Scientist: The target is a bacterial DUF1232 domain-containing protein: MLMRISFDLSDNDLRHFNLIMREARSAAKKSAPEQIISATRDLLAKLENTKVPAFVEQRLELLQMMVAMVTDDEFKLPAPEVKRALHGLAYFVEPDDLIPDHIPGLGFLDDAIMIELVARDLQHELDAYRDFCQFRETRRTLGENDGREGWLDSRRRQLLERMRRRRKKKQRS

The starting nanobody, numbered sequentially, is: DVQLQASGGGSVQAGGSLRLSCVASQNVYRFFSVGWYRQVPGSQRERVALIVADNPTYAGSVEGRFTISRDNAKNSIYLQMNNLKPEDSAVYYCRALDEQEYWGQGTQVTVSS

Predicted complex (target, then binder):
Amino acid sequence: MLMRISFDLSDNDLRHFNLIMREARSAAKKSAPEQIISATRDLLAKLENTKVPAFVEQRLELLQMMVAMVTDDEFKLPAPEVKRALHGLAYFVEPDDLIPDHIPGLGFLDDAIMIELVARDLQHELDAYRDFCQFRETRRTLGENDGREGWLDSRRRQLLERMRRRRKKKQRS
Amino acid sequence: DVQLQASGGGSVQAGGSLRLSCVASQNVYRFFSVGWYRQVPGSQRERVALIVADNPTYAGSVEGRFTISRDNAKNSIYLQMNNLKPEDSAVYYCRALDEQEYWGQGTQVTVSS
Repeated sequence: MLMRISFDLSDNDLRHFNLIMREARSAAKKSAPEQIISATRDLLAKLENTKVPAFVEQRLELLQMMVAMVTDDEFKLPAPEVKRALHGLAYFVEPDDLIPDHIPGLGFLDDAIMIELVARDLQHELDAYRDFCQFRETRRTLGENDGREGWLDSRRRQLLERMRRRRKKKQRS
Repeated sequence: DVQLQASGGGSVQAGGSLRLSCVASQNVYRFFSVGWYRQVPGSQRERVALIVADNPTYAGSVEGRFTISRDNAKNSIYLQMNNLKPEDSAVYYCRALDEQEYWGQGTQVTVSS
């Protein structure tokens, strides 16, 4: 059974998140990829010791996967997809948006919503990466080390092509 | 339906080691993340270690002493605990996440001075 999380967003709420996304994209144009990744990792490290609701914790795990995907030296996510991911991750560079000065549990709602929206935008990339990780570890567990670079690269290319086909099917934003 | 069975707990003196095991009814790589949590009576359950996309992370209090791993051939998740301290005493739960969250039944770890 699939878990579904639903939010009722007013027009003001949608304007709020649209403004945040626009500002994140502007910040991403001025920040080096390494700065965005480093800031995101620092945030995750700070929140490691912070008590948050399970809903928020699960979204932080999605954020961890996004960082892993863009930095995986064997998956080698292509530059256009890295740029898409960094635009989403730039939201988390702003310290004020990510400092927990709100009521516990409520103060992370905006962050959790933003993580979910970014993950949905990157769903096909994340699906490909998850399948790549599963393939890589299955072959390692079976002791198949001969030609490792070759069969990882072959599988990587298959998954990235599938990702691009699936993204094209949606052609609308 | 996913089932997780935790084992390997016990009593040990400070400085000792234990290895926790968690057997899943499904392949452990189907899950988005897998990990270990612990709970002391009267406190909330806390994260100890996670694997997300083959990348392990640890709570600061256990970093350098604990190692999380998984084994696809055995459908298992492990927590190797070294240099154990009395404050590590707790019930340890394995956890897996896909679209839903799944928990093991827990295994007691007791570290005496």

Colleague: Every structure and binding outcome here is computed, with no experiment behind it.

Scientist: Would A53L tighten or loosen the grip on the target?

Colleague: Neither, the predictions suggest. In the binder's CDR2, Ala53 rests against target Met65 and Tyr129. Leucine keeps both and reaches Cys133, but binder Val52 loses Met65, perhaps cancelling the gain. Alanine stays.

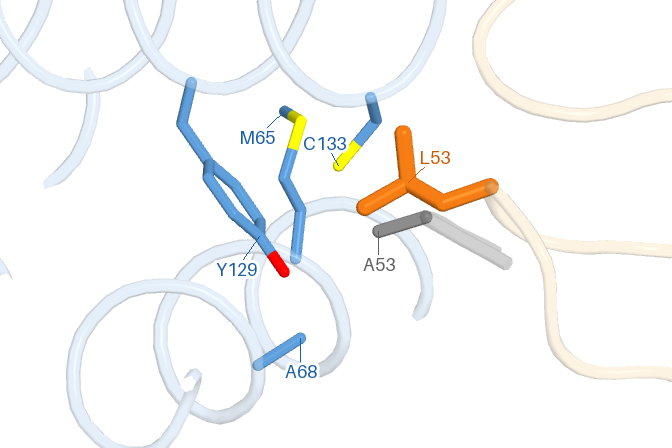
A53L beside target Met65, Tyr129 and Cys133, with the old side chain gray, the new orange and target residues blue. Dashes in these pictures mark polar contacts in a single prediction; the description keeps to bonds found in a majority of the models.

Scientist: Is the F32L/L97I version a better binder than the parent sequence?

Colleague: No, it is predicted to be poorer. Binder Phe32, in CDR1, covers target Glu61, Leu62 and Met65, while Leu97, in CDR3, meets Gln58 and Glu61. Both replacements remain hydrophobic, yet the variant cannot be placed reliably, and neither change can be blamed individually.

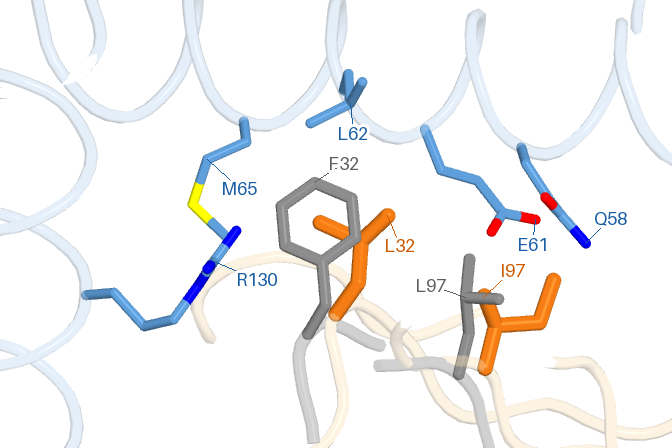
F32L/L97I near target Gln58, Glu61, Leu62 and Met65.

Scientist: If built, would D54G beat the parent sequence?

Colleague: Probably not; it is expected to fall short. Binder Asp54 touches target Cys133 and forms a salt bridge with Arg136, although it lies near the like-charged Glu137. With glycine the docking becomes uncertain, suggesting the acidic side chain is worth that repulsion.

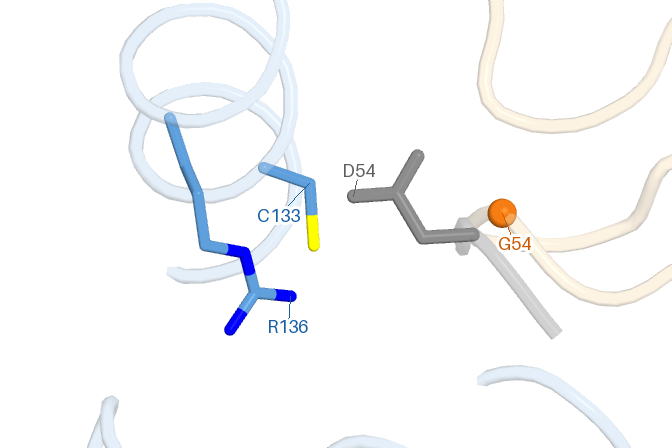
D54G beside target Cys133 and Arg136.

Scientist: Is S33K/V52A a weaker or stronger partner?

Colleague: Much weaker, as modelled, with no dependable binding position. Binder Ser33 hydrogen-bonds to target Glu61, and Val52 nestles against Gln64 and Met65. Lysine may be too long despite its complementary charge, or alanine too small to fill the space.

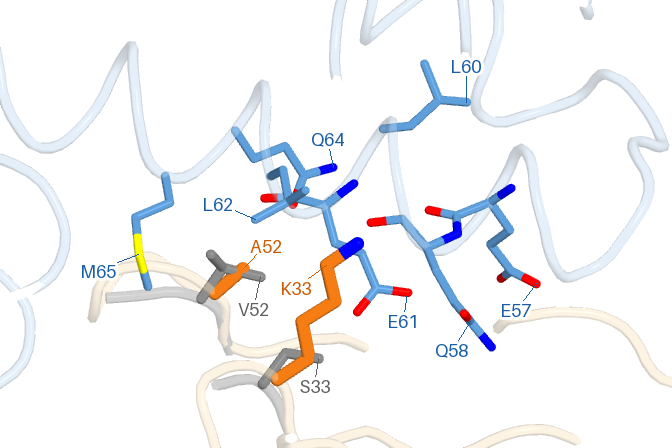
S33K/V52A overlaid on the parent's pose, near target Glu61, Gln64 and Met65.

Scientist: With T57I, would binding suffer?

Colleague: Yes, predicted binding suffers, and the placement becomes doubtful. Thr57, in the binder's CDR2, only grazes target Gln64, so the contacts do not explain the loss.

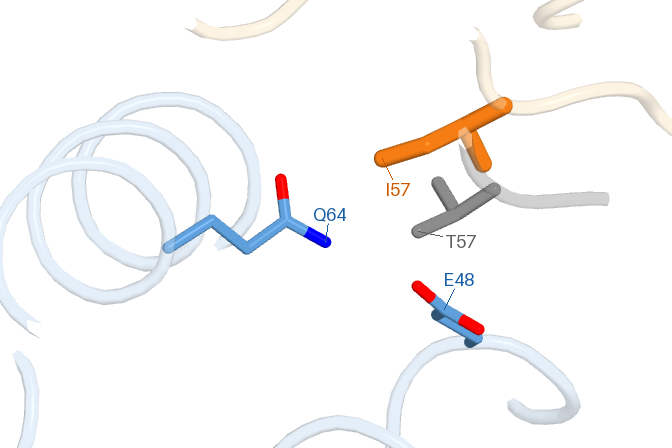
T57I near target Glu48 and Gln64.

Scientist: Would S33M/Y58K tighten or loosen the grip?

Colleague: Loosen it greatly, by prediction, leaving no credible arrangement. Methionine lacks the hydroxyl that binder Ser33 offers target Glu61, which may matter. Binder Tyr58 merely brushes target Glu48, but its replacement could contribute too.

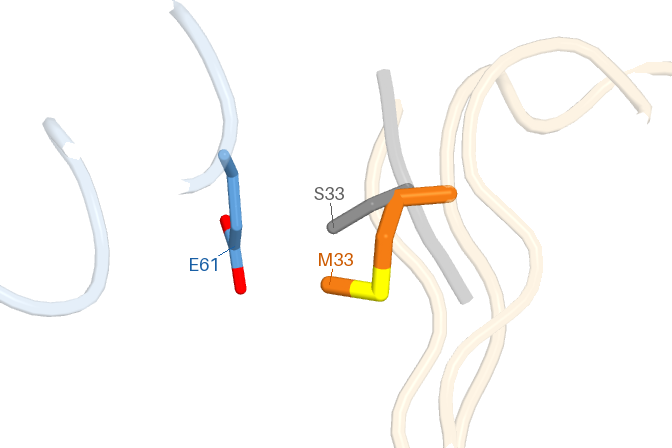
S33M beside target Glu61.

Scientist: Does V52D/L97F make a better binder?

Colleague: No, its computed binding is far poorer, and its docking unresolved. Aspartate puts a charge where binder Val52 meets target Gln64 and the oily Met65, while phenylalanine adds bulk where Leu97 meets Gln58 and Glu61. Either could be costly. The starting design remains the parent sequence.

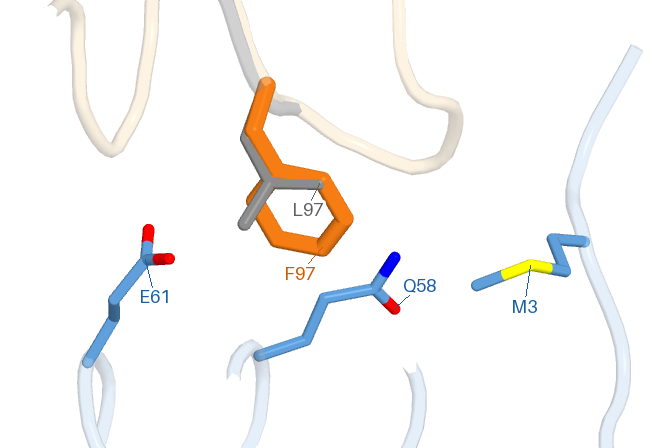
L97F overlaid on the parent's pose, near target Gln58 and Glu61.

Scientist: Would Y29R/A59T outdo the parent sequence?

Colleague: Most likely, yes, by a large predicted margin, so both changes carry forward. In the binder's CDR1, Tyr29 touches target Gln134 and hydrogen-bonds to Glu137; arginine keeps only Gln134. Glu137 instead gains a salt bridge with binder framework Arg70, and its unfavorable charge pairing with binder Asp54 disappears. Binder Ala53 also trades target Tyr129 for Cys133.

Position 59 of the binder makes no lasting contact with either side chain. The benefit may come from rearranged charges around Glu137, but neither change can claim it alone.

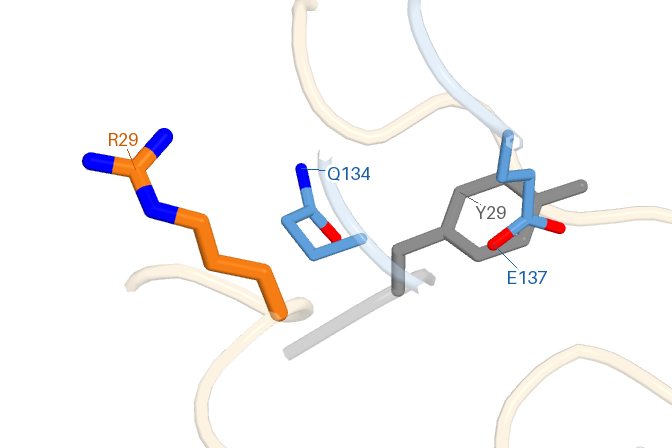
Y29R beside target Gln134 and Glu137.

Scientist: Is L50Y a weaker or stronger partner?

Colleague: Stronger, it appears from the predictions, and it joins the parent sequence. Leu50, in the binder's CDR2, leans on target Glu61. Tyrosine instead lies against Glu48 and Gln64 and hydrogen-bonds to both, so a ring with a polar tip seems to suit this patch. Binder Arg95 also gains a salt bridge with target Glu57, though binder Ala53 loses Met65.

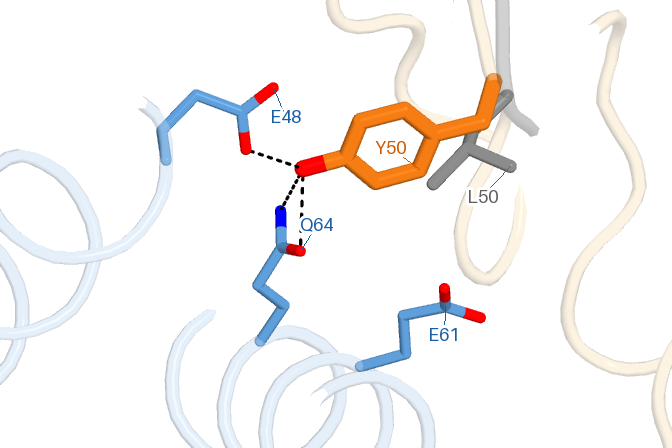
L50Y among target Glu48, Glu61 and Gln64.

Scientist: Would V52W hurt binding?

Colleague: Yes, severely, according to the predictions, which yield no trustworthy complex. Binder Val52 now sits against target Glu61, Gln64 and Met65, and tryptophan is probably too large for that space.

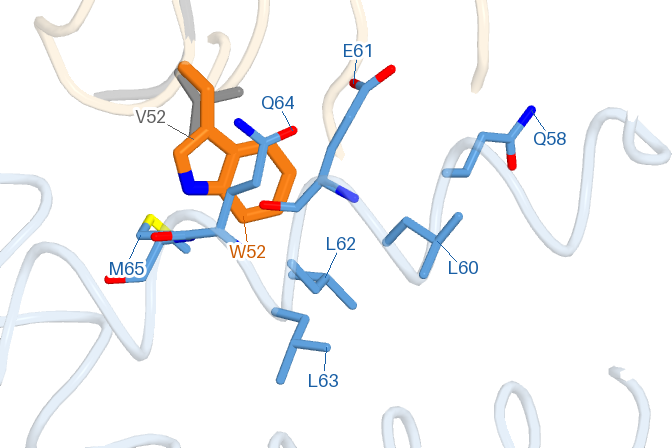
V52W overlaid on the parent's pose, near target Glu61, Gln64 and Met65.

Scientist: Would N55K/R95I tighten or loosen the hold?

Colleague: Loosen it sharply, as computed, with no settled docking. Arg95, in the binder's CDR3, bridges target Glu57 and Glu61, which uncharged isoleucine cannot do. Binder Asn55 only skims target Ala68. Losing the salt bridges is the likelier cause, though this step does not isolate it.

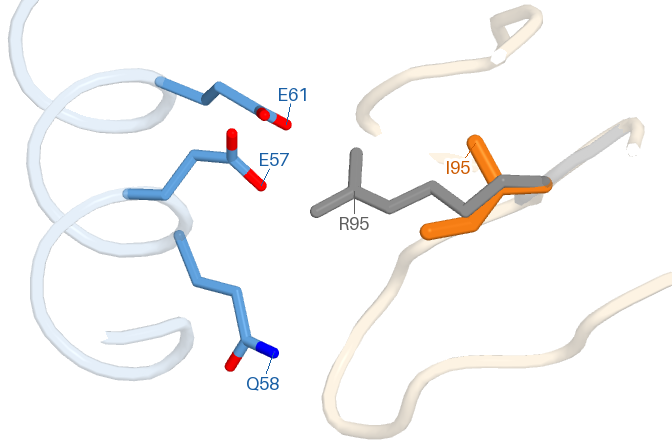
R95I overlaid on the parent's pose, near target Glu57 and Glu61.

Scientist: Is F32R/L97F a better binder than the parent sequence?

Colleague: No, it is modelled as poorer. Binder Phe32 now contacts target Glu61, Leu62, Met65 and Arg130. Arginine retains only Leu62 and brings its positive charge near Arg130, a plausible penalty. Binder Phe97 touches target Gln58 just as leucine does. Elsewhere, binder Asp54 gains a salt bridge with target Arg140, while binder Arg95 loses its bridge to Glu57.

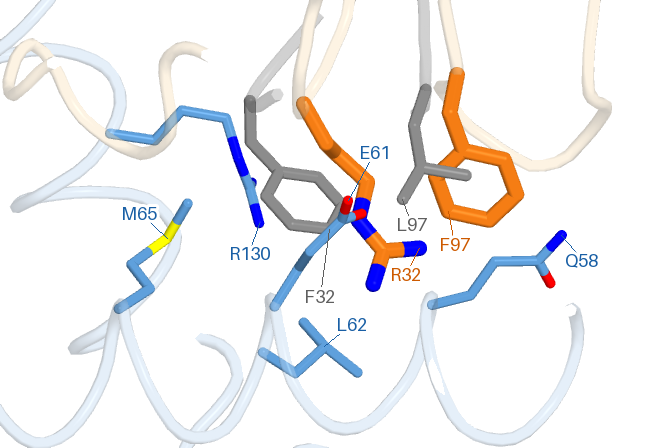
F32R/L97F near target Gln58, Leu62, Met65 and Arg130.

Scientist: If built, would R29Y/F32M come out ahead?

Colleague: Probably not; they are predicted to be even, so the parent sequence stays. Binder Met32 preserves contact with target Glu61, Leu62 and Met65, suggesting an aromatic ring is optional. Restored Tyr29 touches target Gln134 and Glu137, but binder Arg70 loses its Glu137 bridge and binder Ser33 its Glu61 hydrogen bond. The changes may offset each other, and the tie cautions against treating Arg29 as essential.

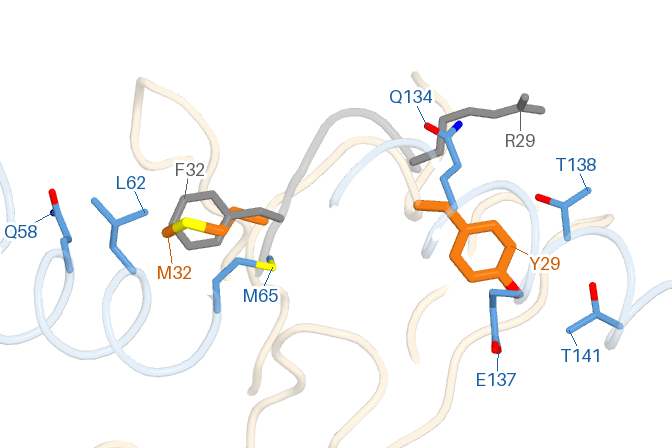
R29Y/F32M near target Leu62, Met65, Gln134 and Glu137.

Scientist: Is S33Y/Y50R a weaker or stronger partner?

Colleague: Far weaker in the predictions, which cannot position it convincingly. Tyrosine may crowd the spot where binder Ser33 bonds to target Glu61. Arginine could in principle pair with target Glu48, but it replaces the binder Tyr50 ring that fits against Glu48 and Gln64. Their separate effects are unknown.

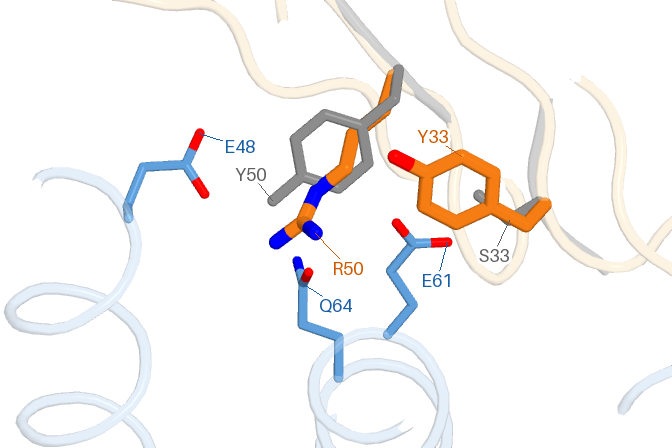
S33Y/Y50R overlaid on the parent's pose, near target Glu48, Glu61 and Gln64.

Scientist: With F32H, would binding suffer?

Colleague: Yes, it is expected to. Histidine at binder position 32 keeps target Leu62 but gives up Glu61, Met65 and Arg130. New contacts elsewhere, including binder Gln44 with target Lys51, do not compensate. A polar ring seems ill suited to this largely hydrophobic patch.

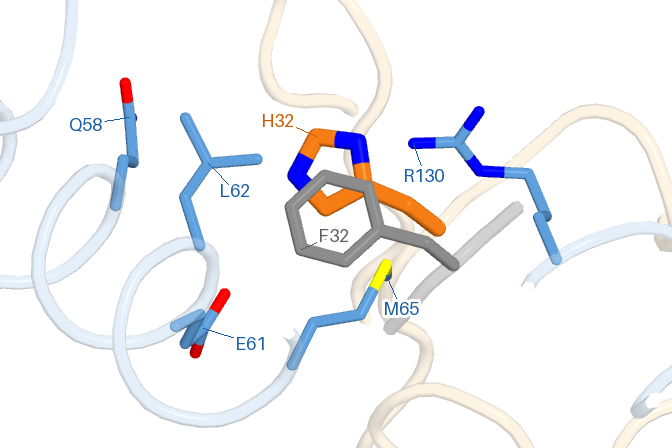
F32H near target Glu61, Leu62, Met65 and Arg130.

Scientist: Would F32L/D54E tighten or loosen the grip?

Colleague: Tighten it, by prediction, and both changes are kept. Binder Leu32 still covers target Glu61, Leu62 and Met65, dropping only Arg130. Binder Glu54, like aspartate, touches target Cys133 and Glu137 and bridges Arg136.

Binder Arg30 gains a salt bridge with target Asp131, despite approaching Arg130, while binder Ser33 swaps its Glu61 hydrogen bond for simple contact. The new bridge may help, but the credit cannot be divided. F32L also appears in the poorer F32L/L97I variant, so context evidently matters.

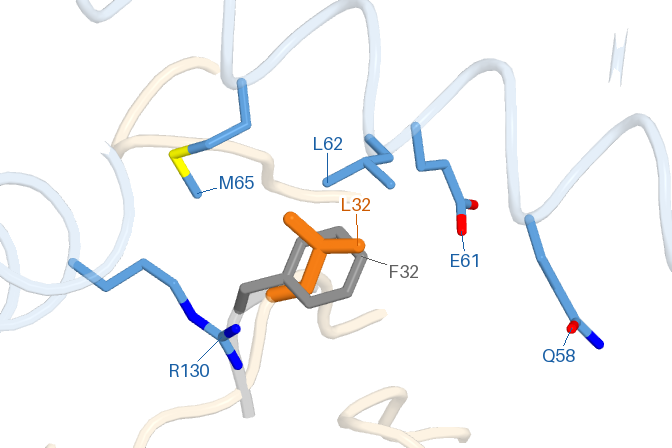
F32L near target Glu61, Leu62 and Met65.

Scientist: Which design is best overall?

Colleague: The one carrying Y29R/F32L/L50Y/D54E/A59T, with a confidently modelled interface and far better predicted binding than the start: DVQLQASGGGSVQAGGSLRLSCVASQNVRRFLSVGWYRQVPGSQRERVAYIVAENPTYTGSVEGRFTISRDNAKNSIYLQMNNLKPEDSAVYYCRALDEQEYWGQGTQVTVSS

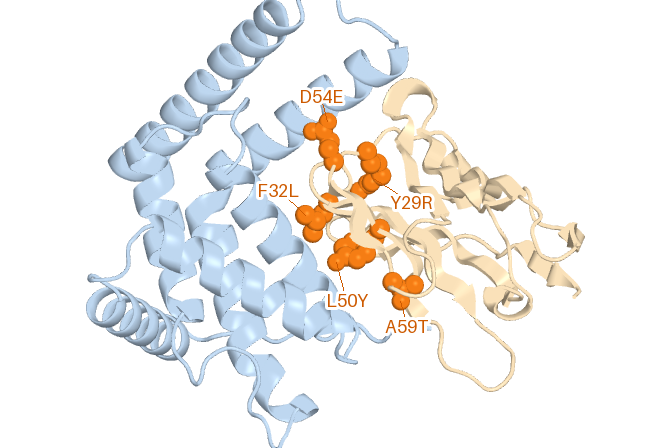
The final complex, with the target pale blue, the binder pale orange and side chains differing from the start as orange spheres.

Scientist: What does this target want from a binder?

Colleague: The predictions favor hydrophobic cover for its helical patch around Leu62 and Met65: leucine, phenylalanine or methionine at binder position 32, and a compact valine at 52. Around that, they favor tyrosine at 50 for target Glu48 and Gln64, and an acid at 54 for target Arg136. Binder arginines answer the target's acids, with Arg47 and Arg95 facing Glu57 and Glu61, Arg70 facing Glu137, and Arg30 facing Asp131.

In the binder, they argue against histidine at 32, tryptophan at 52, glycine at 54 and isoleucine at 57. Less certainly, because the evidence comes from paired changes, they disfavor arginine at 32, anything large at 33, shrinking or charging Val52, and replacing Tyr50, Arg95 or Leu97.